Engineer: The target is an HD domain-containing protein from Eubacteriales.

Target sequence: MKRVNQIRKHPLYIKTAEALAVQERDREFCGHLLTHCLDVARIAYIWNLEEHLGYEKEWIYAAALLHDLGREMQNRTGLSHEQGSALLAEKILPDCGFDPEETRKIMDAILAHRSKAKEESRTEGSLGRLLYLADKKSRNCFDCPAEPGCNWDSQKKNREIQI

Starting nanobody, numbered sequentially along the chain: QVQLVESGGGSVQAGGSLRLSCAASGSTSSTYAFGWFRQAPGKEREGVAALRRRFGTAYYANSVKGRFTVSLDNAKNTVYLQMNSLKPEDTALYYCAAALPGGPFIFLPEDFDYWGQGTQVTVSA

Structure prediction before any mutation:
Amino acid sequence: MKRVNQIRKHPLYIKTAEALAVQERDREFCGHLLTHCLDVARIAYIWNLEEHLGYEKEWIYAAALLHDLGREMQNRTGLSHEQGSALLAEKILPDCGFDPEETRKIMDAILAHRSKAKEESRTEGSLGRLLYLADKKSRNCFDCPAEPGCNWDSQKKNREIQI
Amino acid sequence: QVQLVESGGGSVQAGGSLRLSCAASGSTSSTYAFGWFRQAPGKEREGVAALRRRFGTAYYANSVKGRFTVSLDNAKNTVYLQMNSLKPEDTALYYCAAALPGGPFIFLPEDFDYWGQGTQVTVSA
Repeated sequence: MKRVNQIRKHPLYIKTAEALAVQERDREFCGHLLTHCLDVARIAYIWNLEEHLGYEKEWIYAAALLHDLGREMQNRTGLSHEQGSALLAEKILPDCGFDPEETRKIMDAILAHRSKAKEESRTEGSLGRLLYLADKKSRNCFDCPAEPGCNWDSQKKNREIQI
Repeated sequence: QVQLVESGGGSVQAGGSLRLSCAASGSTSSTYAFGWFRQAPGKEREGVAALRRRFGTAYYANSVKGRFTVSLDNAKNTVYLQMNSLKPEDTALYYCAAALPGGPFIFLPEDFDYWGQGTQVTVSA
């Protein structure tokens, strides 16, 4: 995936990821940014294949790599992280060889991944819904050292290996 | 060179609506983004809404999302901010801003090259 590797090497991605790491170095849960994003991408891609959803592999991985990057802006502005991530994606994706239609689809998925559209099925809706569900499933609550102090909804915690 | 002139400010009761206008003149075809900022007394200038011209994508601070709408009329070179369900905490001096292409943009005052003089919005309880 050449275009996906261009995203993680993009100067704006690197600068933003480094600034985010500084902002969040004292957080007690949920690991390294890139490791998390790759887990989300793999879970989403596995479900994309199992459910025959037909999304492009590079779209899933691009959306996943970028989806949390906007936390950097959220921590220092009033902009929500999904909006910050989409704004960064609009700048980064064209530089990495994504055309305007691909860029719009990936941006829309990022904007929707925190969505009020709380449909229950991963076979319904959009790439954004797939990204949202994969993001929630990516958390390894069953092996998280911070789990006892974590305030995430106890019914949503992943207490067993499921994917 | 771009000049920006805000209008439409005023006083309104909580729950009311206002529509701000920002007339842009000069080399406006070279701008790639417009933003609305606000500054309350004793506070720093904060981003409220931004609009990128490329895809027409609008971005909103969490404090105003769902209540405010930014839009652009290309024919009039005018940017609007529709403010609904206004609250006393929305009281501030509101600024229009424009950004030239070329740099990364983020939702901060330093990302913008041109500024208007501001229009006052006052929301009473």

Analyst: All structures and binding effects here are computed predictions rather than laboratory measurements.

Engineer: For the first trial, consider phenylalanine in place of the binder's Arg52 and leucine in place of its Phe105. Does that raise, lower or preserve binding?

Analyst: It lowers predicted binding. In the starting design, our parent, Arg52 in the CDR2 loop forms a salt bridge with the target's Glu90, while Phe105 in CDR3 grazes the target's Leu87. The variant has no reliable modelled pose. Phenylalanine cannot supply arginine's charge, but either replacement could be responsible.

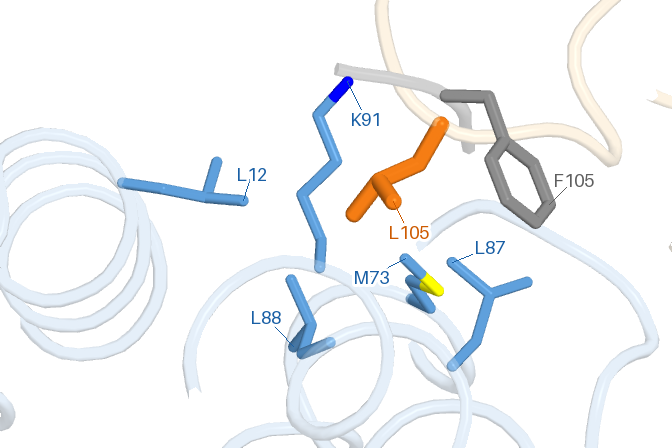
Leucine in place of Phe105 near target Leu12, Met73 and Leu87, with the old side chain gray, the new one orange and target residues blue. In every panel, a dashed line is a polar contact in that particular model; the text follows the consensus of the predictions, so the two can differ.

Engineer: Does histidine in place of Arg54 enhance binding?

Analyst: No, it is predicted to reduce binding. Arg54, in CDR2, rests against the target's Pro94. Histidine is shorter, stiffer and mostly uncharged, but the variant's placement is too uncertain to show which difference matters.

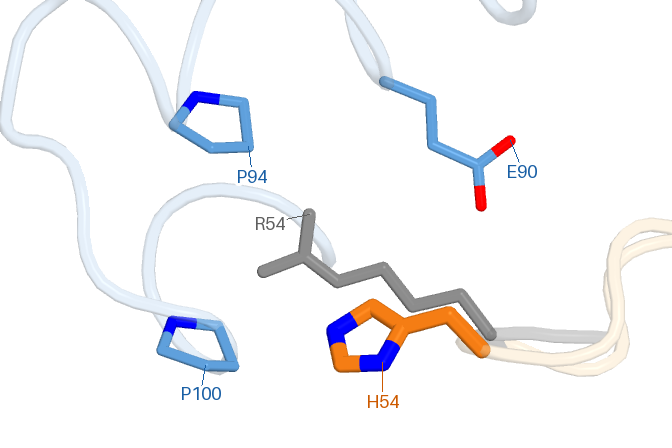
Histidine in place of Arg54, with target Glu90, Pro94 and Pro100.

Engineer: I'm tempted to drop the variant with aspartate in place of Tyr59 and leucine in place of Ile106. Would I miss a better binder?

Analyst: No, drop it; predicted binding declines. Tyr59, in CDR2, lies against Gln83, Ala86 and Leu87 on a target helix and hydrogen-bonds to Glu90 there. Ile106, in CDR3, only brushes that Leu87. No dependable pose emerges. Aspartate would remove the ring and bring negative charge near the target's Glu90, a plausible but unisolated cause.

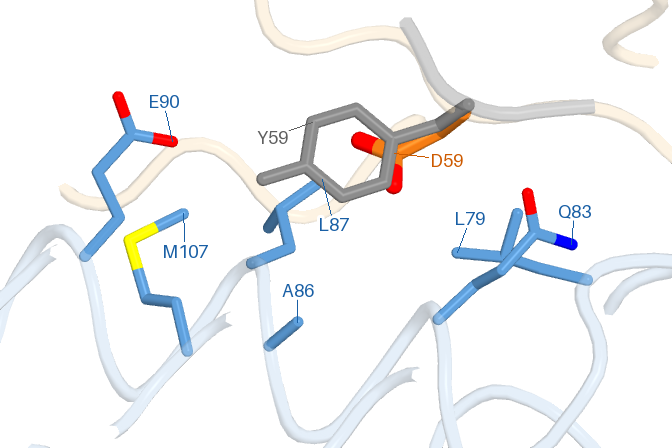
Aspartate in place of Tyr59, overlaid on the parent's pose, with target Gln83, Leu87 and Glu90.

Engineer: Consider valine in place of Tyr59 and arginine in place of Phe107. Is binding raised, lowered or preserved?

Analyst: Lowered, in the prediction. Phe107, in CDR3, sits against Leu79 in a target loop. Arginine would put charge against that nonpolar residue, while valine lacks Tyr59's reach and hydroxyl. Either might hurt, and the variant's pose is unresolved.

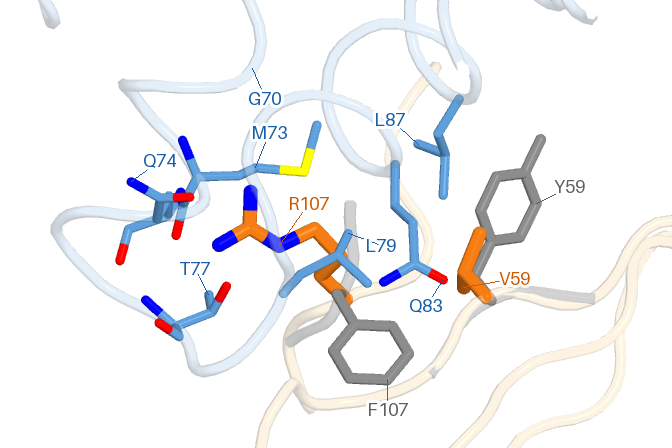
Valine in place of Tyr59 and arginine in place of Phe107, overlaid on the parent's pose, with target Leu79, Gln83 and Leu87.

Engineer: Does glutamine in place of Ile106 improve binding?

Analyst: No, computed binding falls. Ile106 makes only slight contact with the target's Leu87, yet the variant cannot be placed reliably. That contact hardly explains the loss; perhaps a nonpolar side chain here also supports the shape of CDR3.

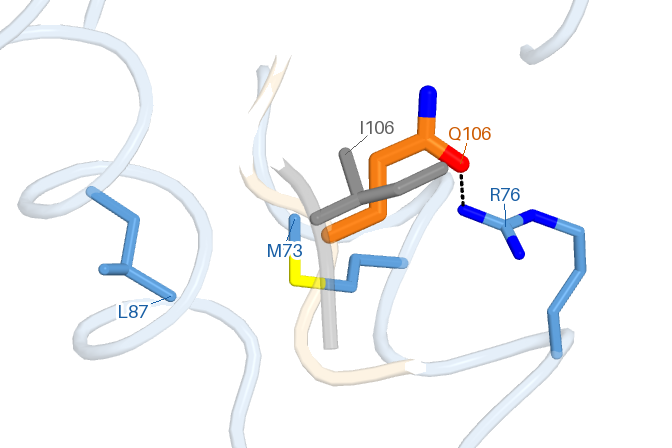
Glutamine in place of Ile106, with target Met73, Arg76 and Leu87.

Engineer: If I skip valine in place of Phe55, do I miss a better binder?

Analyst: No, binding is expected to decline. Phe55, in CDR2, nestles among the target's Glu90, Pro100, Thr103 and Arg104, with a backbone hydrogen bond to that arginine. The variant has no trustworthy pose. Valine is probably too short to fill this space.

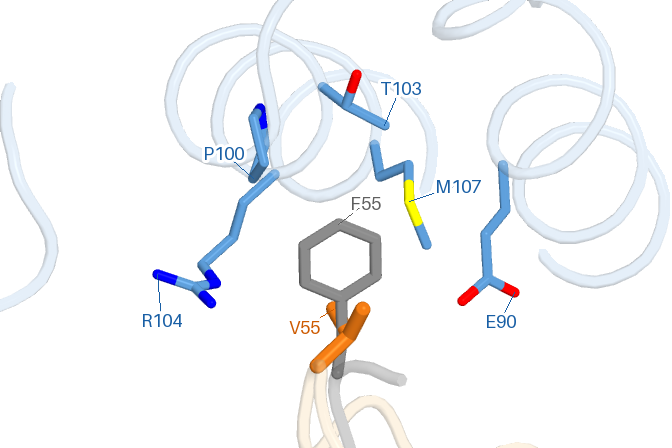
Valine in place of Phe55, with target Glu90, Pro100, Thr103 and Arg104.

Engineer: Consider threonine in place of Gly103 and phenylalanine in place of Leu108, both in CDR3. What happens to binding?

Analyst: It is predicted to drop. Gly103 has no persistent target contact, while Leu108 leans on the target's Thr77. Threonine might restrict the loop, or phenylalanine might be too bulky; with the new pose uncertain, I cannot say which.

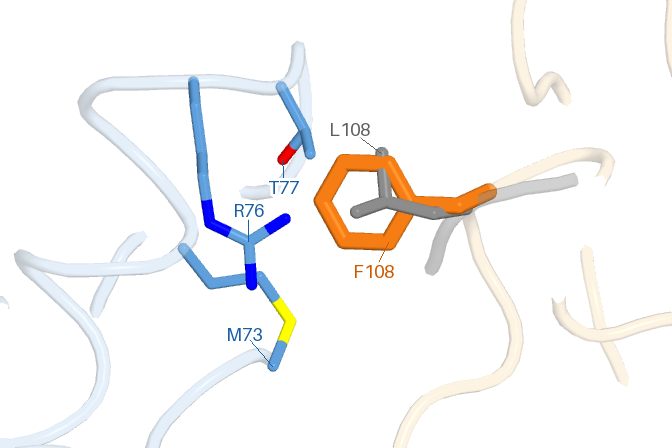
Phenylalanine in place of Leu108, with target Met73, Arg76 and Thr77.

Engineer: Does glutamine in place of Tyr59, with glycine in place of Leu108, enhance binding?

Analyst: No, it reduces modelled binding. Glutamine can hydrogen-bond but lacks Tyr59's flat ring, and glycine removes the side chain that meets the target's Thr77. Lost packing at either position is plausible, though no convincing pose is available to check.

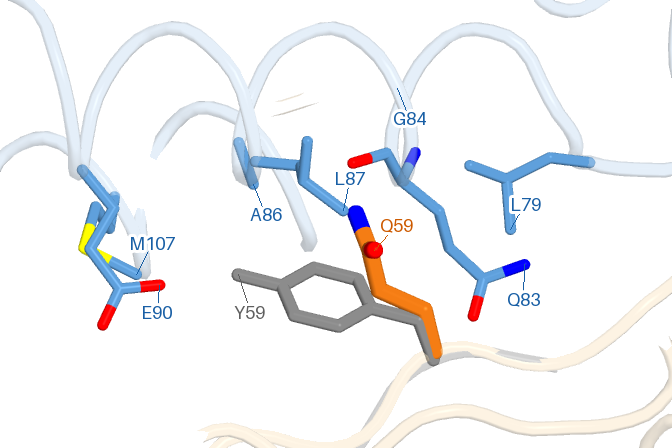
Glutamine in place of Tyr59, overlaid on the parent's pose, with target Gln83, Ala86, Leu87 and Glu90.

Engineer: I'm tempted to drop serine in place of Arg54 with glutamate in place of Pro104. Would I miss a better binder?

Analyst: Yes, keep it; it is predicted to bind better. In CDR3, Glu104 retains proline's contact with the target's Leu12 and adds a salt bridge to Lys15 on the same helix. Ser54 gives up the target's Pro94 and just skims its Glu90. The charge pairing is an appealing explanation, but the replacements come together. Both enter the new parent.

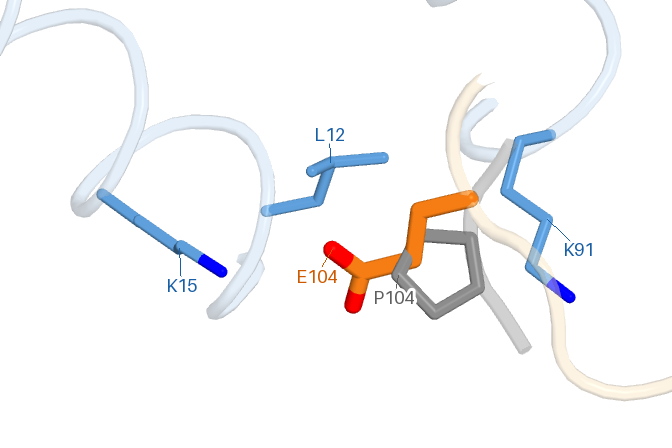
Glutamate in place of Pro104, with target Leu12, Lys15 and Lys91.

Engineer: Consider glycine in place of Ala58 and isoleucine in place of Leu108. Does binding rise, fall or hold?

Analyst: It rises in the prediction. Gly58, in CDR2, grazes the target's Gln83 just as alanine does. Ile108 meets the target's Arg76 instead of Thr77. The binder's Tyr59 also gains packing against target Glu90, and its Phe105 against target Leu12. The interface may be settling more snugly, though neither replacement can take sole credit. Both carry forward.

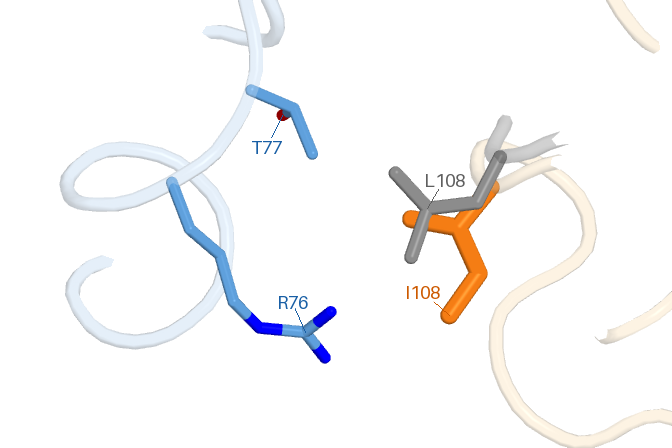
Isoleucine in place of Leu108, with target Arg76 and Thr77.

Engineer: Does tyrosine in place of Arg52, with leucine in place of Phe55, enhance binding?

Analyst: No, predicted binding weakens. Tyr52 lies against the target's Leu87 and Glu90, but loses arginine's salt bridge to Glu90 and hydrogen bond to the Leu87 backbone. Leu55 keeps phenylalanine's contacts and adds packing on the target's Arg104 and Met107. New polar contacts appear elsewhere, including a salt bridge from binder Lys65 to target Glu82. I suspect losing Arg52 outweighs these gains, but the trial doesn't isolate it.

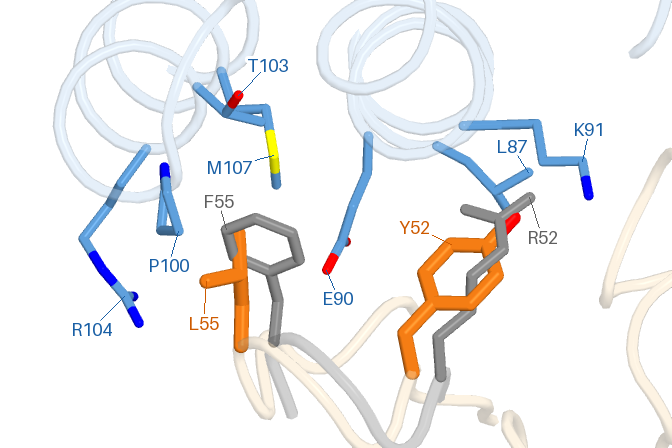
Tyrosine in place of Arg52 and leucine in place of Phe55, with target Leu87, Glu90, Arg104 and Met107.

Engineer: Would passing over tyrosine in place of Phe105 cost me a better binder?

Analyst: Yes, keep it; computed binding improves. The ring still sits against the target's Leu12, Met73 and Leu88, and the added hydroxyl hydrogen-bonds to its Thr16. Tyrosine seems to suit a nonpolar patch with a polar partner at its edge. Elsewhere, binder Tyr59 loses its packing on target Glu90, but binder Ser54 gains a hydrogen bond to that glutamate, and binder Arg52 and Pro101 engage target Lys91. This becomes the parent.

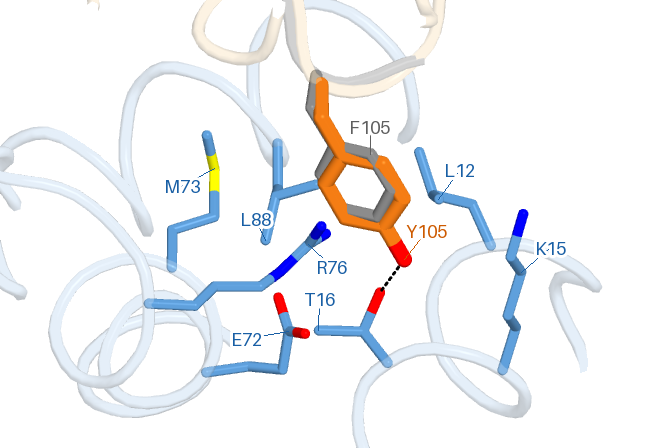
Tyrosine in place of Phe105, with target Leu12, Thr16, Met73 and Leu88.

Engineer: Consider tyrosine in place of Phe55 and proline in place of Glu104. Does that raise, lower or preserve binding?

Analyst: It lowers predicted binding sharply. Tyr55 keeps the target's Glu90 and Thr103 but loses its Pro100 and Arg104, including the backbone hydrogen bond. Restoring the binder's proline keeps target Leu12 but gives up the Lys15 salt bridge and Lys91 contact. The hydroxyl may fit poorly at position 55, but the missing charge could matter as much.

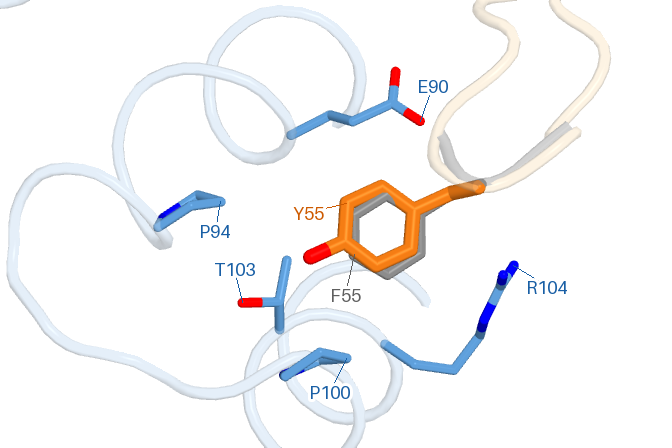
Tyrosine in place of Phe55, with target Glu90, Pro100, Thr103 and Arg104.

Engineer: Does aspartate in place of Tyr59, with serine in place of Ile108, enhance binding?

Analyst: No, modelled binding is far weaker. Small polar residues replace both the ring on the target's Gln83–Glu90 stretch and the nonpolar side chain on its Arg76. Both losses may contribute, but the variant finds no credible pose.

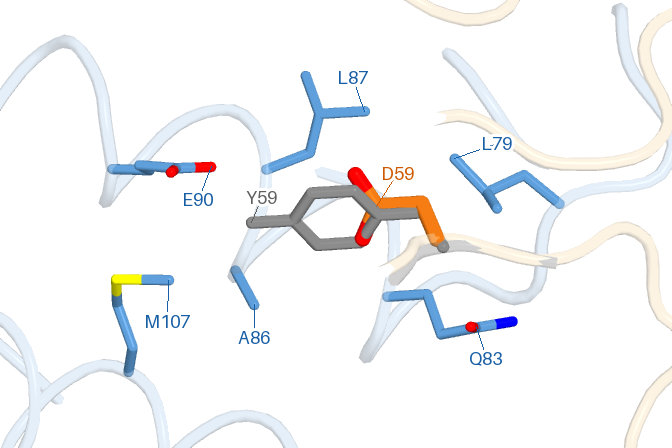
Aspartate in place of Tyr59, overlaid on the parent's pose, with target Gln83, Leu87 and Glu90.

Engineer: I'm tempted to drop asparagine in place of Ile108. Would I miss a better binder?

Analyst: No, drop it; predicted binding falls steeply. Asn108 has no lasting target contact, whereas isoleucine rests on Arg76. The binder's framework residues Ala61 and Asn62 also lose their hold on the target loop at Gly78 and Ser80. A new salt bridge from binder Glu104 to target Arg76 doesn't compensate. Nonpolar packing at position 108 may steady this side of the interface.

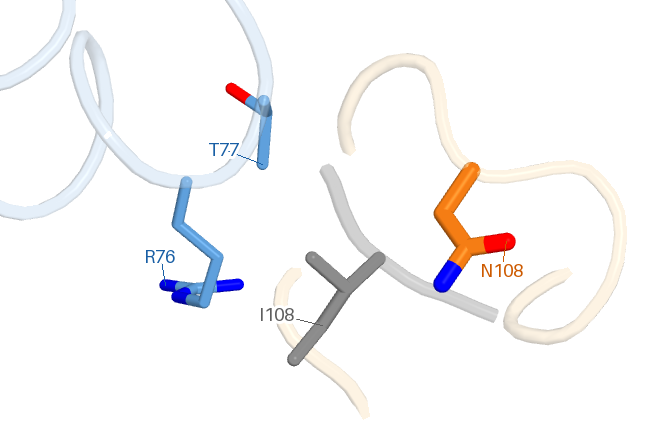
Asparagine in place of Ile108, with target Arg76 and Thr77.

Engineer: Consider asparagine in place of Tyr59. Is binding raised, lowered or preserved?

Analyst: Greatly lowered, by prediction, and the pose becomes unreliable. This replacement stands alone, so it points directly to Tyr59. Asparagine probably can neither cover the target's Gln83, Ala86 and Leu87 nor reach its Glu90.

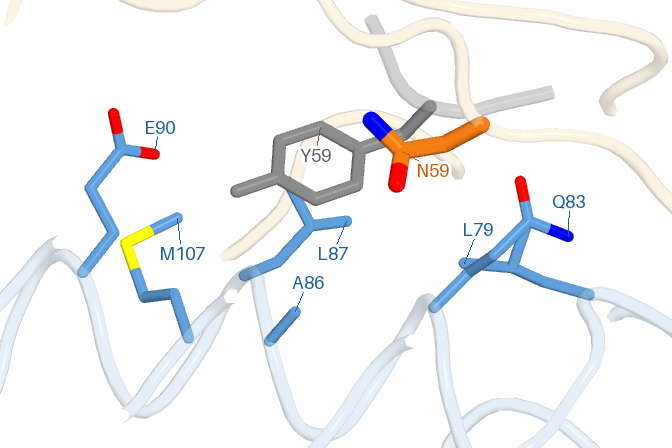
Asparagine in place of Tyr59, with target Gln83, Ala86, Leu87 and Glu90.

Engineer: Does lysine in place of Gly102 enhance binding?

Analyst: No, predicted binding is about the same. Neither residue makes a steady target contact from this CDR3 position, so lysine probably faces solvent. Elsewhere, gains such as binder Thr57 meeting target Met107 accompany losses such as the hydrogen bond from binder Ser54 to target Glu90. The parent stays.

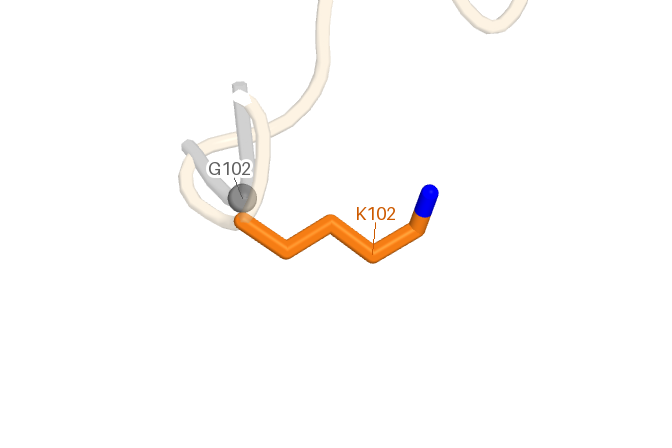
Lysine in place of Gly102, with no target residue near enough to draw.

Engineer: Would dropping the variant with leucine in place of both Arg52 and Tyr59 mean missing a better binder?

Analyst: No, it is expected to bind far worse. Leu52 touches the target's Leu87 and Glu90, and Leu59 its Gln83 and Leu87, but the salt bridge and hydrogen bonds of the original side chains are gone. The binder's Phe55 also loses target Pro100 and Thr103. Nonpolar contact alone seems insufficient here, though the replacements' effects can't be separated.

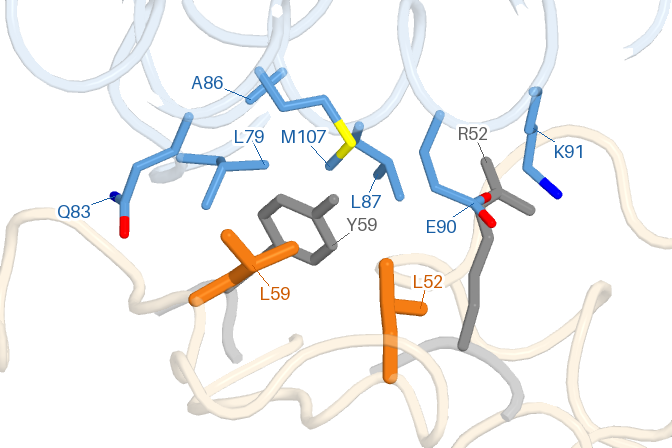
Leucine in place of both Arg52 and Tyr59, with target Gln83, Leu87, Glu90 and Lys91.

Engineer: Which design is best overall?

Analyst: The parent carrying Ser54, Gly58, Glu104, Tyr105 and Ile108. It is predicted to bind far better than the start, with a confidently modelled interface.

Its sequence: QVQLVESGGGSVQAGGSLRLSCAASGSTSSTYAFGWFRQAPGKEREGVAALRRSFGTGYYANSVKGRFTVSLDNAKNTVYLQMNSLKPEDTALYYCAAALPGGEYIFIPEDFDYWGQGTQVTVSA

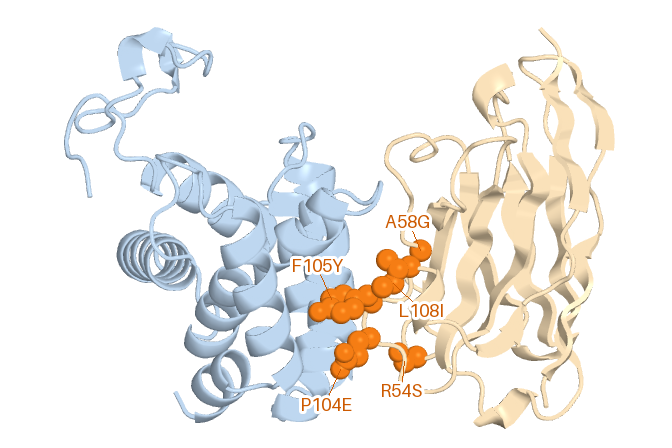
The whole final complex, with the target pale blue, the binder pale orange and side chains that differ from the start as orange spheres.

Engineer: What does this target want from a binder?

Analyst: In CDR2, the predictions favor polar partners for the target's Glu90: Arg52 for charge, and Tyr59 for a hydroxyl on a ring that covers the helix. Beside them, Phe55 fills the space by target Pro100, Thr103 and Arg104.

In CDR3, they favor Tyr105, which combines nonpolar packing with a hydrogen bond to target Thr16, and an acidic Glu104 facing target Lys15, though that replacement is never isolated. Nonpolar Ile106, Phe107 and Ile108 suit the target's Leu87, Leu79 and Arg76 respectively, while the binder's framework holds the Gly78–Ser80 loop.

They argue against shrinking Tyr59, putting valine at 55 or histidine at 54, and introducing polar amides at 106 or 108. Every variant lacking Arg52 also fares worse, although each has a second replacement. Position 102 tolerates lysine without predicted benefit.